# Nanobody variants against a DUF1922 protein

A tryptophan sits on a strand of the DUF1922 domain-containing protein from Methanomicrobiales, with a lysine and a leucine next in the chain. The surface around it is the site considered for the nanobody variants below. All structures and effects on binding described here come from computation, with no measurement behind them.

Target sequence: MSTYRVIRCPGCHQFTYTDYYGKWKLCPVCGEVISVRNVPVYLEVDDFSEAEVLIKEVERYLSHTGRLDLTREEVDLIREKYVEWLNGPAA

Starting binder sequence: QLQLVESGGGLVQAGGSMRLSCAASGSIENIAMGWHRQAPGKQRELVAAIGNTSTLYDDSVKGRFTISRDNTKNTVYLQMNSLKVEDTAVYYCARITDYGGEQIYYWGQGTQVTVSS

Residues are numbered sequentially along each chain, so binder positions do not follow an antibody numbering scheme. Each design makes one change to the incumbent, the best binder so far, and is compared with it. The first incumbent is the starting sequence, which cannot be placed reliably on the target.

## 1. G100N

G100N, in the binder's CDR3, is predicted to be beneficial, and this design becomes the incumbent. The binder now adopts a credible pose, with N100 grazing target Y17. So light a contact explains little, though replacing a flexible glycine with a small polar residue may help the loop settle.

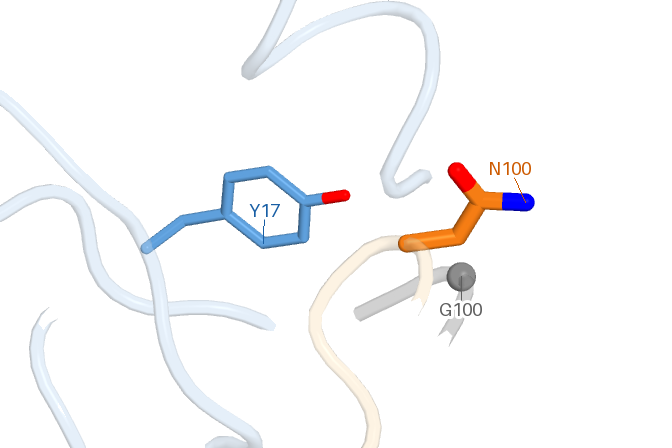
G100N beside target Y17, with the old side chain in gray, the new one in orange and target residues in blue. Here and below, any dashes link polar atoms that lie close in one sampled model; a bond that most other predictions lack is treated as absent in the text.

## 2. N100V

At the same position, N100V is predicted to be deleterious. Asparagine brushes target Y17, whereas the valine design has no dependable placement. Simply replacing glycine is apparently not enough, and a branched, nonpolar side chain may suit this loop less well than an amide. N100 stays.

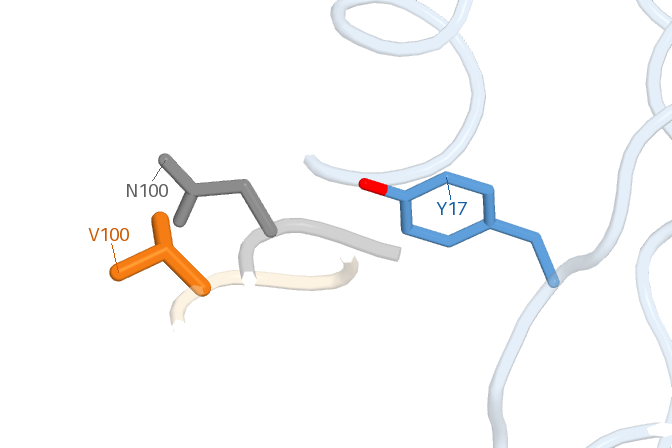
N100V, shown with target Y17.

## 3. E102Q

The prediction for E102Q, also in CDR3, is beneficial. Glutamate makes no consistent contact with the target, while glutamine just reaches target Y4. In CDR2, binder N52 gains a backbone-to-backbone hydrogen bond with target G31. Glutamine keeps the size of glutamate without its charge, so the benefit may come from removing an acid near target D19. The change is carried forward with G100N.

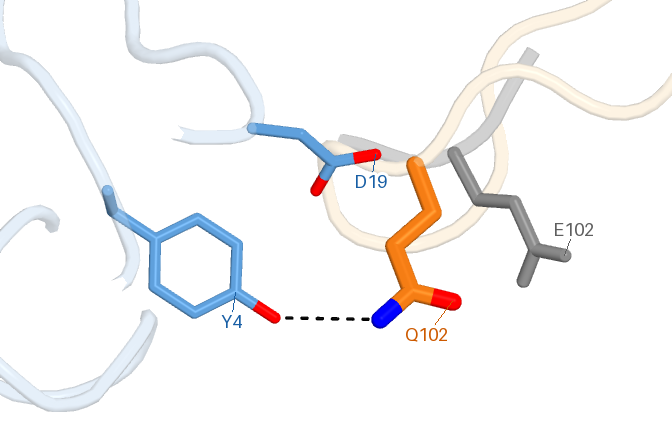
E102Q with target Y4 and D19.

## 4. Q103F

Q103F, at the next CDR3 position, is predicted to be strongly deleterious. Glutamine lies against target W24 and K25 and hydrogen-bonds to the backbone of target L26. With phenylalanine, the complex can no longer be modelled with confidence. The ring cannot supply that hydrogen bond and may be too bulky for the space, so the incumbent is unchanged.

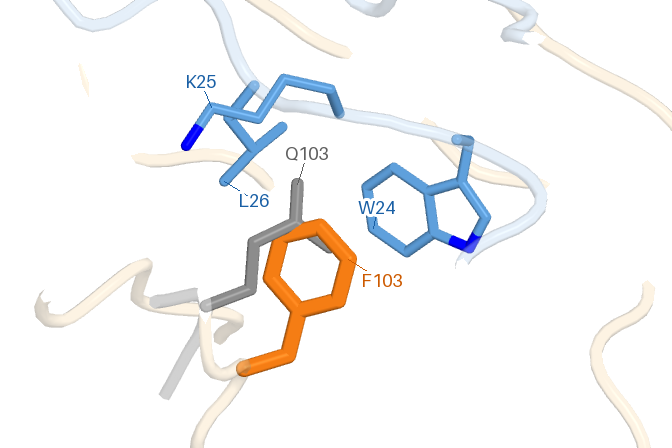
Q103F with target W24, K25 and L26.

## 5. Q103N

Q103N shortens the same side chain by one carbon and is predicted to be strongly beneficial. Asparagine keeps the packing on target W24 and K25 and the hydrogen bond to the L26 backbone, and it also bonds to the backbone of W24.

Nearby contacts shift as well. Binder I96 now packs against target L26, and binder G101 pairs its backbone with that of target D19. The backbones of binder N100 and G101 give up hydrogen bonds to target Y17 and K25, respectively. The shorter amide probably matches the edge of the target strand better and lets the loop reseat. The new incumbent carries G100N, E102Q and Q103N.

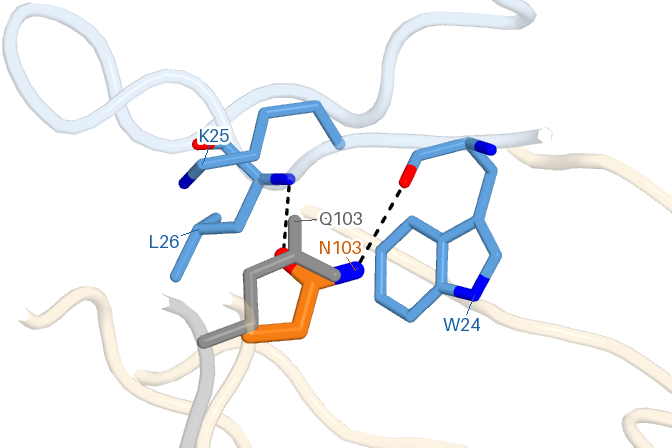
Q103N with target W24, K25 and L26.

## 6. D98S

A strongly deleterious effect is predicted for D98S in CDR3. Aspartate forms a salt bridge with target K25 and rests against target P28. Serine still touches P28 and hydrogen-bonds to K25, but it offers the lysine no opposite charge. That missing attraction is the likely cost, and D98 is retained.

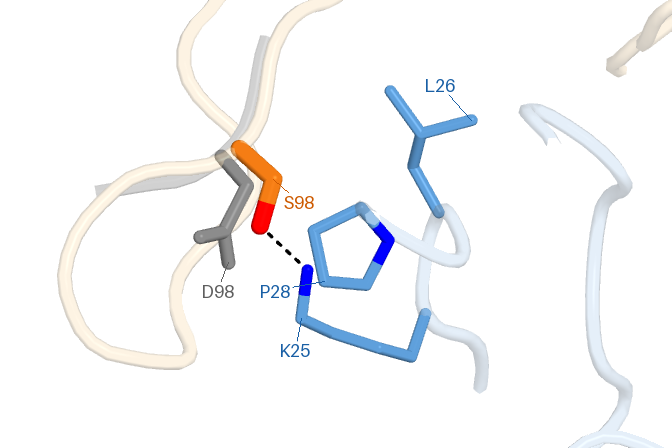
D98S near target K25, L26 and P28.

## 7. T53H

In CDR2, T53H is predicted to be neutral. Threonine hydrogen-bonds to target E32 through both its backbone and its side chain, and histidine does the same. There seems to be room for a larger polar residue that preserves these bonds. With no clear advantage to the change, the incumbent keeps T53.

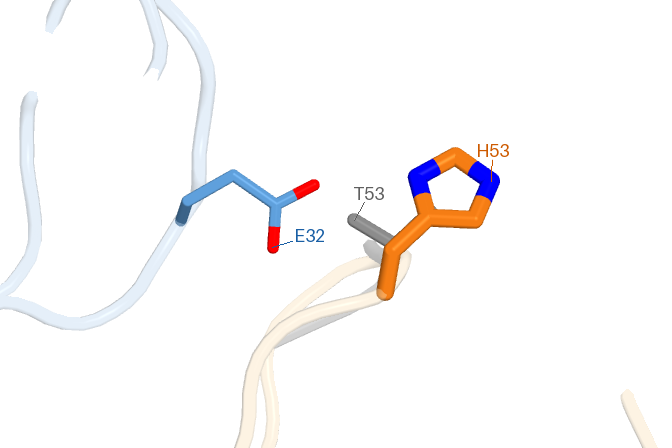
T53H beside target E32.

## 8. D98N

D98N, the amide counterpart of the CDR3 aspartate, is predicted to be strongly deleterious. Contact with target P28 survives, but the salt bridge with target K25 becomes an ordinary hydrogen bond, and binder N103 stops packing against that lysine. Asparagine has nearly the shape of aspartate yet suffers much as serine does, which points to charge as the important property. D98 remains.

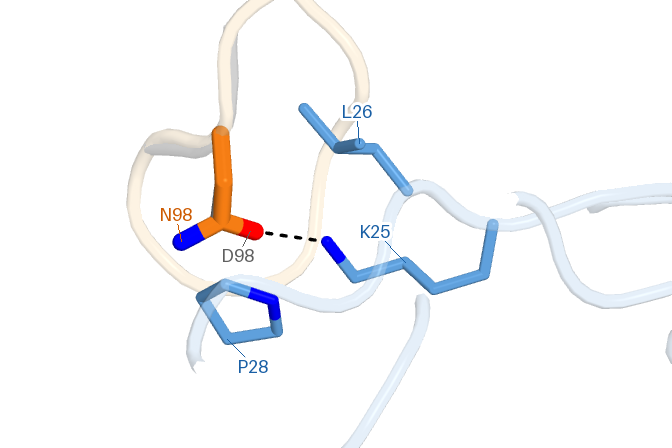
D98N near target K25, L26 and P28.

## 9. S54H

The CDR2 change S54H is predicted to be deleterious and is not kept. Serine packs against target E32, hydrogen-bonds to it through backbone and side chain, and also bonds to the backbone of target V33. Histidine retains only the packing and the side-chain bond to E32. Binder N52 also loses its hydrogen bonds to the backbones of target C30 and G31, suggesting that the ring nudges CDR2 out of position.

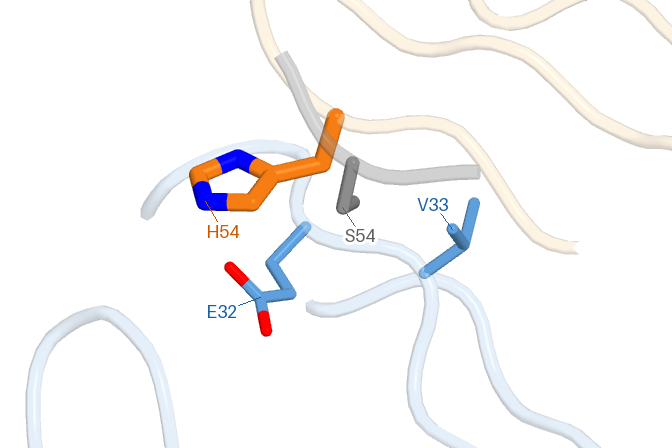
S54H with target E32 and V33.

## 10. G101K

Placing a lysine in CDR3 with G101K is predicted to be strongly deleterious. Glycine makes a backbone-to-backbone hydrogen bond with target D19, while the lysine design finds no convincing binding position. The loop may need the close approach or unusual backbone angles that glycine allows, though no reliable structure is available to show which. The incumbent stands.

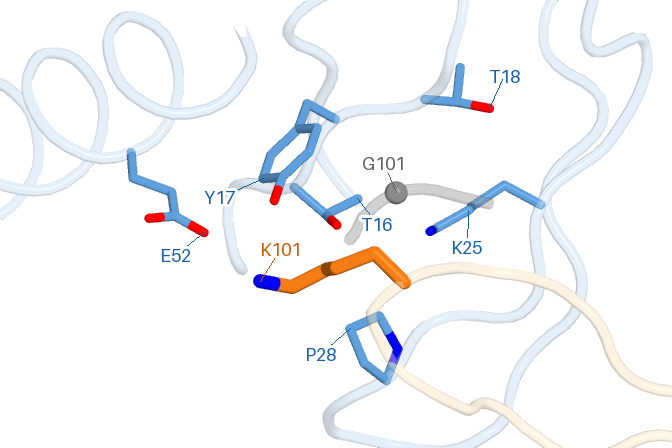
G101K among target T16, Y17, T18, K25, P28 and E52.

## 11. S54V

Back in CDR2, the predicted effect of S54V is deleterious. Valine keeps the backbone hydrogen bond to target E32 and packs against E32 and V33. Having no hydroxyl, it loses serine's side-chain bonds to E32 and the V33 backbone, and the bond between binder N52 and target G31 also disappears. Nonpolar contact seems a poor substitute for that hydroxyl, and S54 stays.

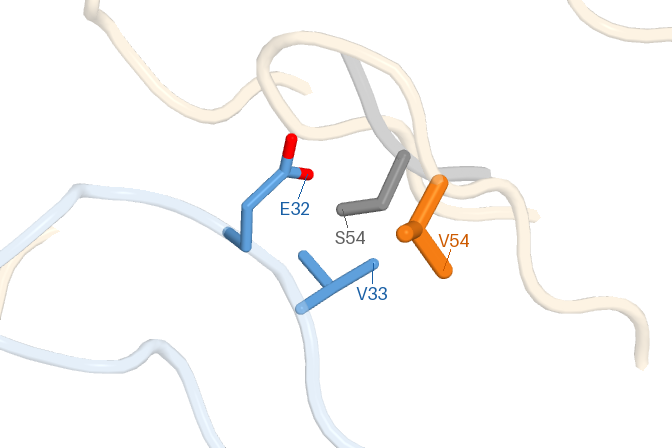
S54V with target E32 and V33.

## 12. Q102R

Q102R adds a positive charge to CDR3 and is predicted to be neutral. Glutamine only skims target Y4, D19 and K25, whereas arginine hydrogen-bonds to Y4 and lies against D19. These closer contacts bring no evident gain. Taken with E102Q, this suggests that avoiding a negative charge here matters more than supplying a positive one. The incumbent keeps Q102.

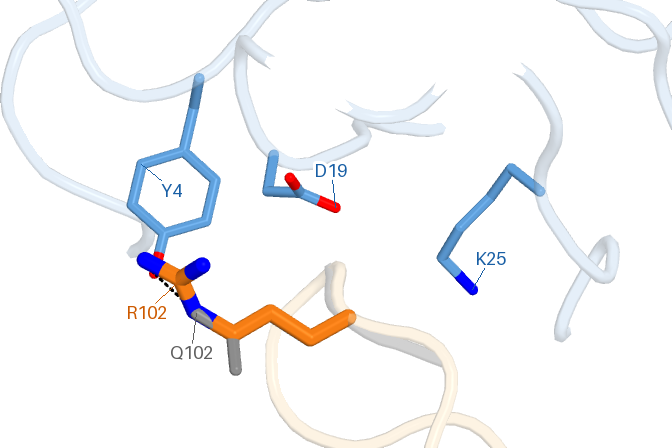
Q102R with target Y4, D19 and K25.

## 13. N100D

For N100D in CDR3, the prediction is strongly deleterious. In the current incumbent, N100 rests against target F48. Aspartate keeps that contact but brings a negative charge close to target E52, and binder I96 loses its packing on target L26. Since the side chains are so alike in shape, repulsion from E52 is the likeliest cause. N100 is retained.

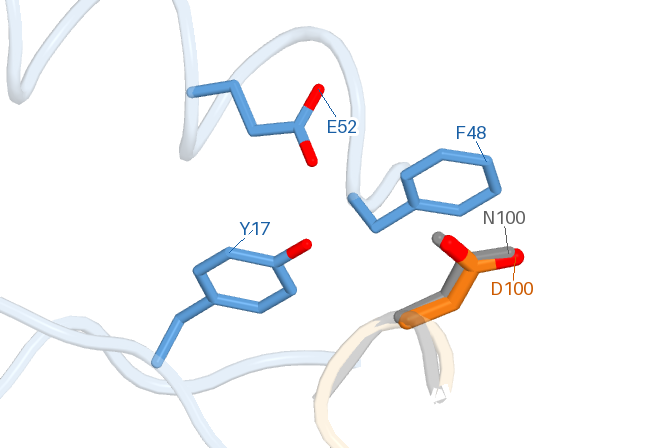
N100D near target Y17, F48 and E52.

## 14. L56V

Trimming a CDR2 side chain with L56V is predicted to be neutral. Leucine and valine both pack against target W24, V33 and S35, so the smaller hydrophobic residue appears adequate for this patch. The backbone bond between binder N52 and target G31 is lost without a clear penalty, which suggests that it contributes little alone. L56 stays in the incumbent.

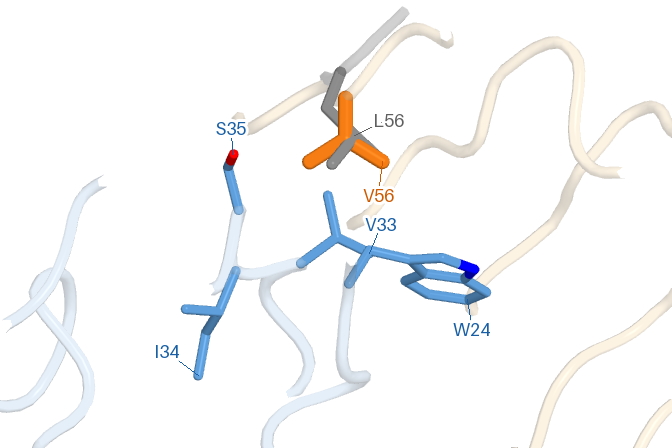
L56V with target W24, V33, I34 and S35.

## 15. I50V

I50V removes a methyl group in CDR2, and its predicted effect is neutral. Isoleucine and valine each make only glancing contact with target V33, so there is probably little at the interface to gain or lose. The change is not carried forward.

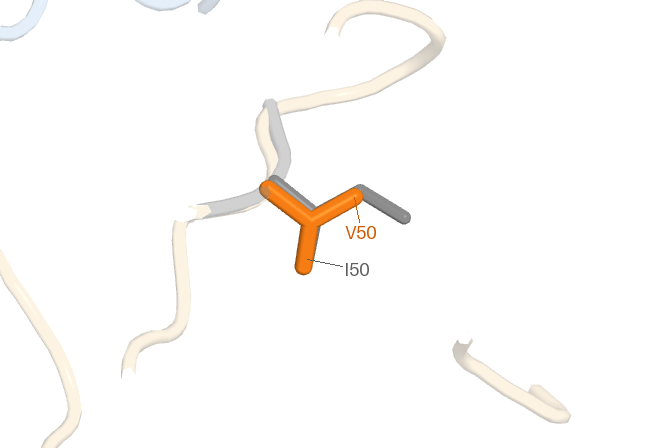
I50V, with no target residue close enough to be drawn.

## 16. T97N

T97N in CDR3 is predicted to be deleterious. Both residues sit at the very edge of contact with target L26, so the contacts do not explain the result. Threonine's branched side chain might help shape the loop between binder I96 and D98, but that is conjecture. T97 remains.

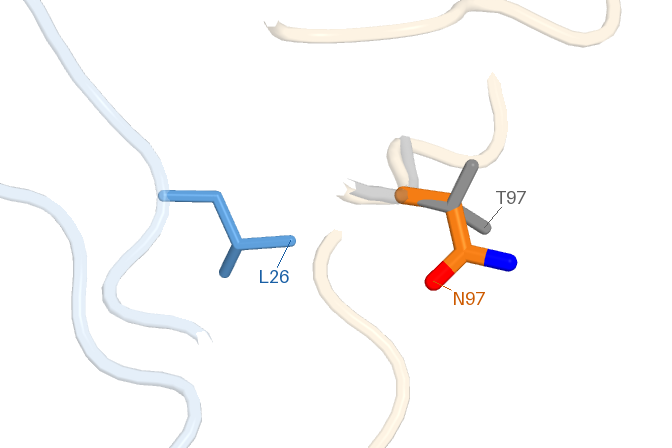
T97N beside target L26.

## 17. S54F

An aromatic ring in CDR2, introduced by S54F, is predicted to be deleterious. Phenylalanine packs against target P10, G11 and E32 and keeps the backbone bond to E32, but serine's side-chain bonds to E32 and the V33 backbone are gone. Binder A32 also loses its packing on target L26, binder L56 its packing on target S35, and binder N52 its bond to target G31. The ring may shift the binder, and its new contacts apparently do not repay the losses. S54 is kept.

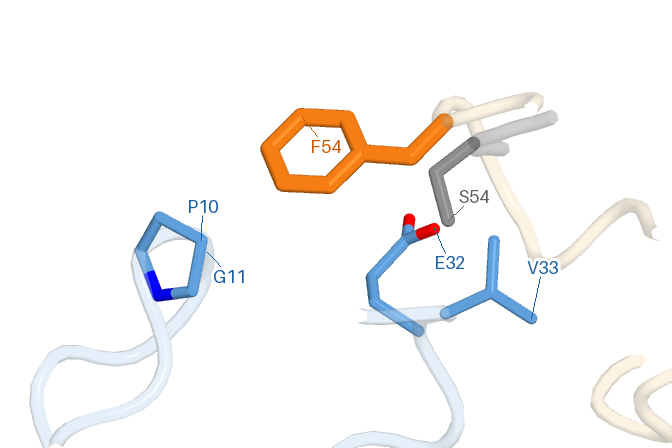
S54F with target P10, G11, E32 and V33.

## The best design

The last incumbent is design 5, which combines G100N, E102Q and Q103N, all in CDR3. It is predicted to be far better than the starting binder, and its interface is modelled with confidence.

Final binder sequence: QLQLVESGGGLVQAGGSMRLSCAASGSIENIAMGWHRQAPGKQRELVAAIGNTSTLYDDSVKGRFTISRDNTKNTVYLQMNSLKVEDTAVYYCARITDYNGQNIYYWGQGTQVTVSS

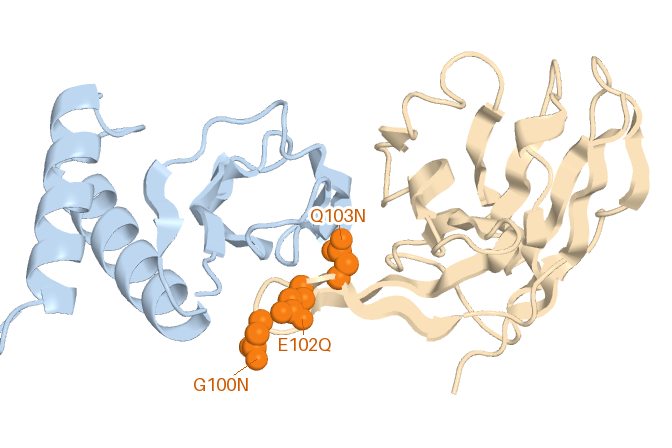
The whole final complex, with the target in pale blue, the binder in pale orange and the side chains that differ from the start as orange spheres.

## What this target wants from a binder

The modelled interface centres on target W24, which is surrounded by binder L46, A49, L56, I96, N103 and Y105. Of these, only positions 56 and 103 are varied here. The predictions favor asparagine at 103, where a short amide bonds to the backbone of target W24 and L26, and they accept either leucine or valine at 56.

Elsewhere in CDR3, they favor an acid at 98 to pair with target K25, a neutral amide at 100 against target F48, glycine at 101 beside target D19, and threonine at 97. In CDR2, they favor serine at 54, whose hydrogen bond to the backbone of target V33 is lost with every replacement tried. There is more freedom at 50, 53 and 102, which tolerate valine, histidine and arginine, respectively.

The predictions argue against a neutral residue at 98, valine at 100, lysine at 101, phenylalanine at 103 and larger side chains at 54. Negative charge needs particular care in its placement: it is favored at 98, facing target K25, and disfavored at 100 and 102, near target E52 and D19.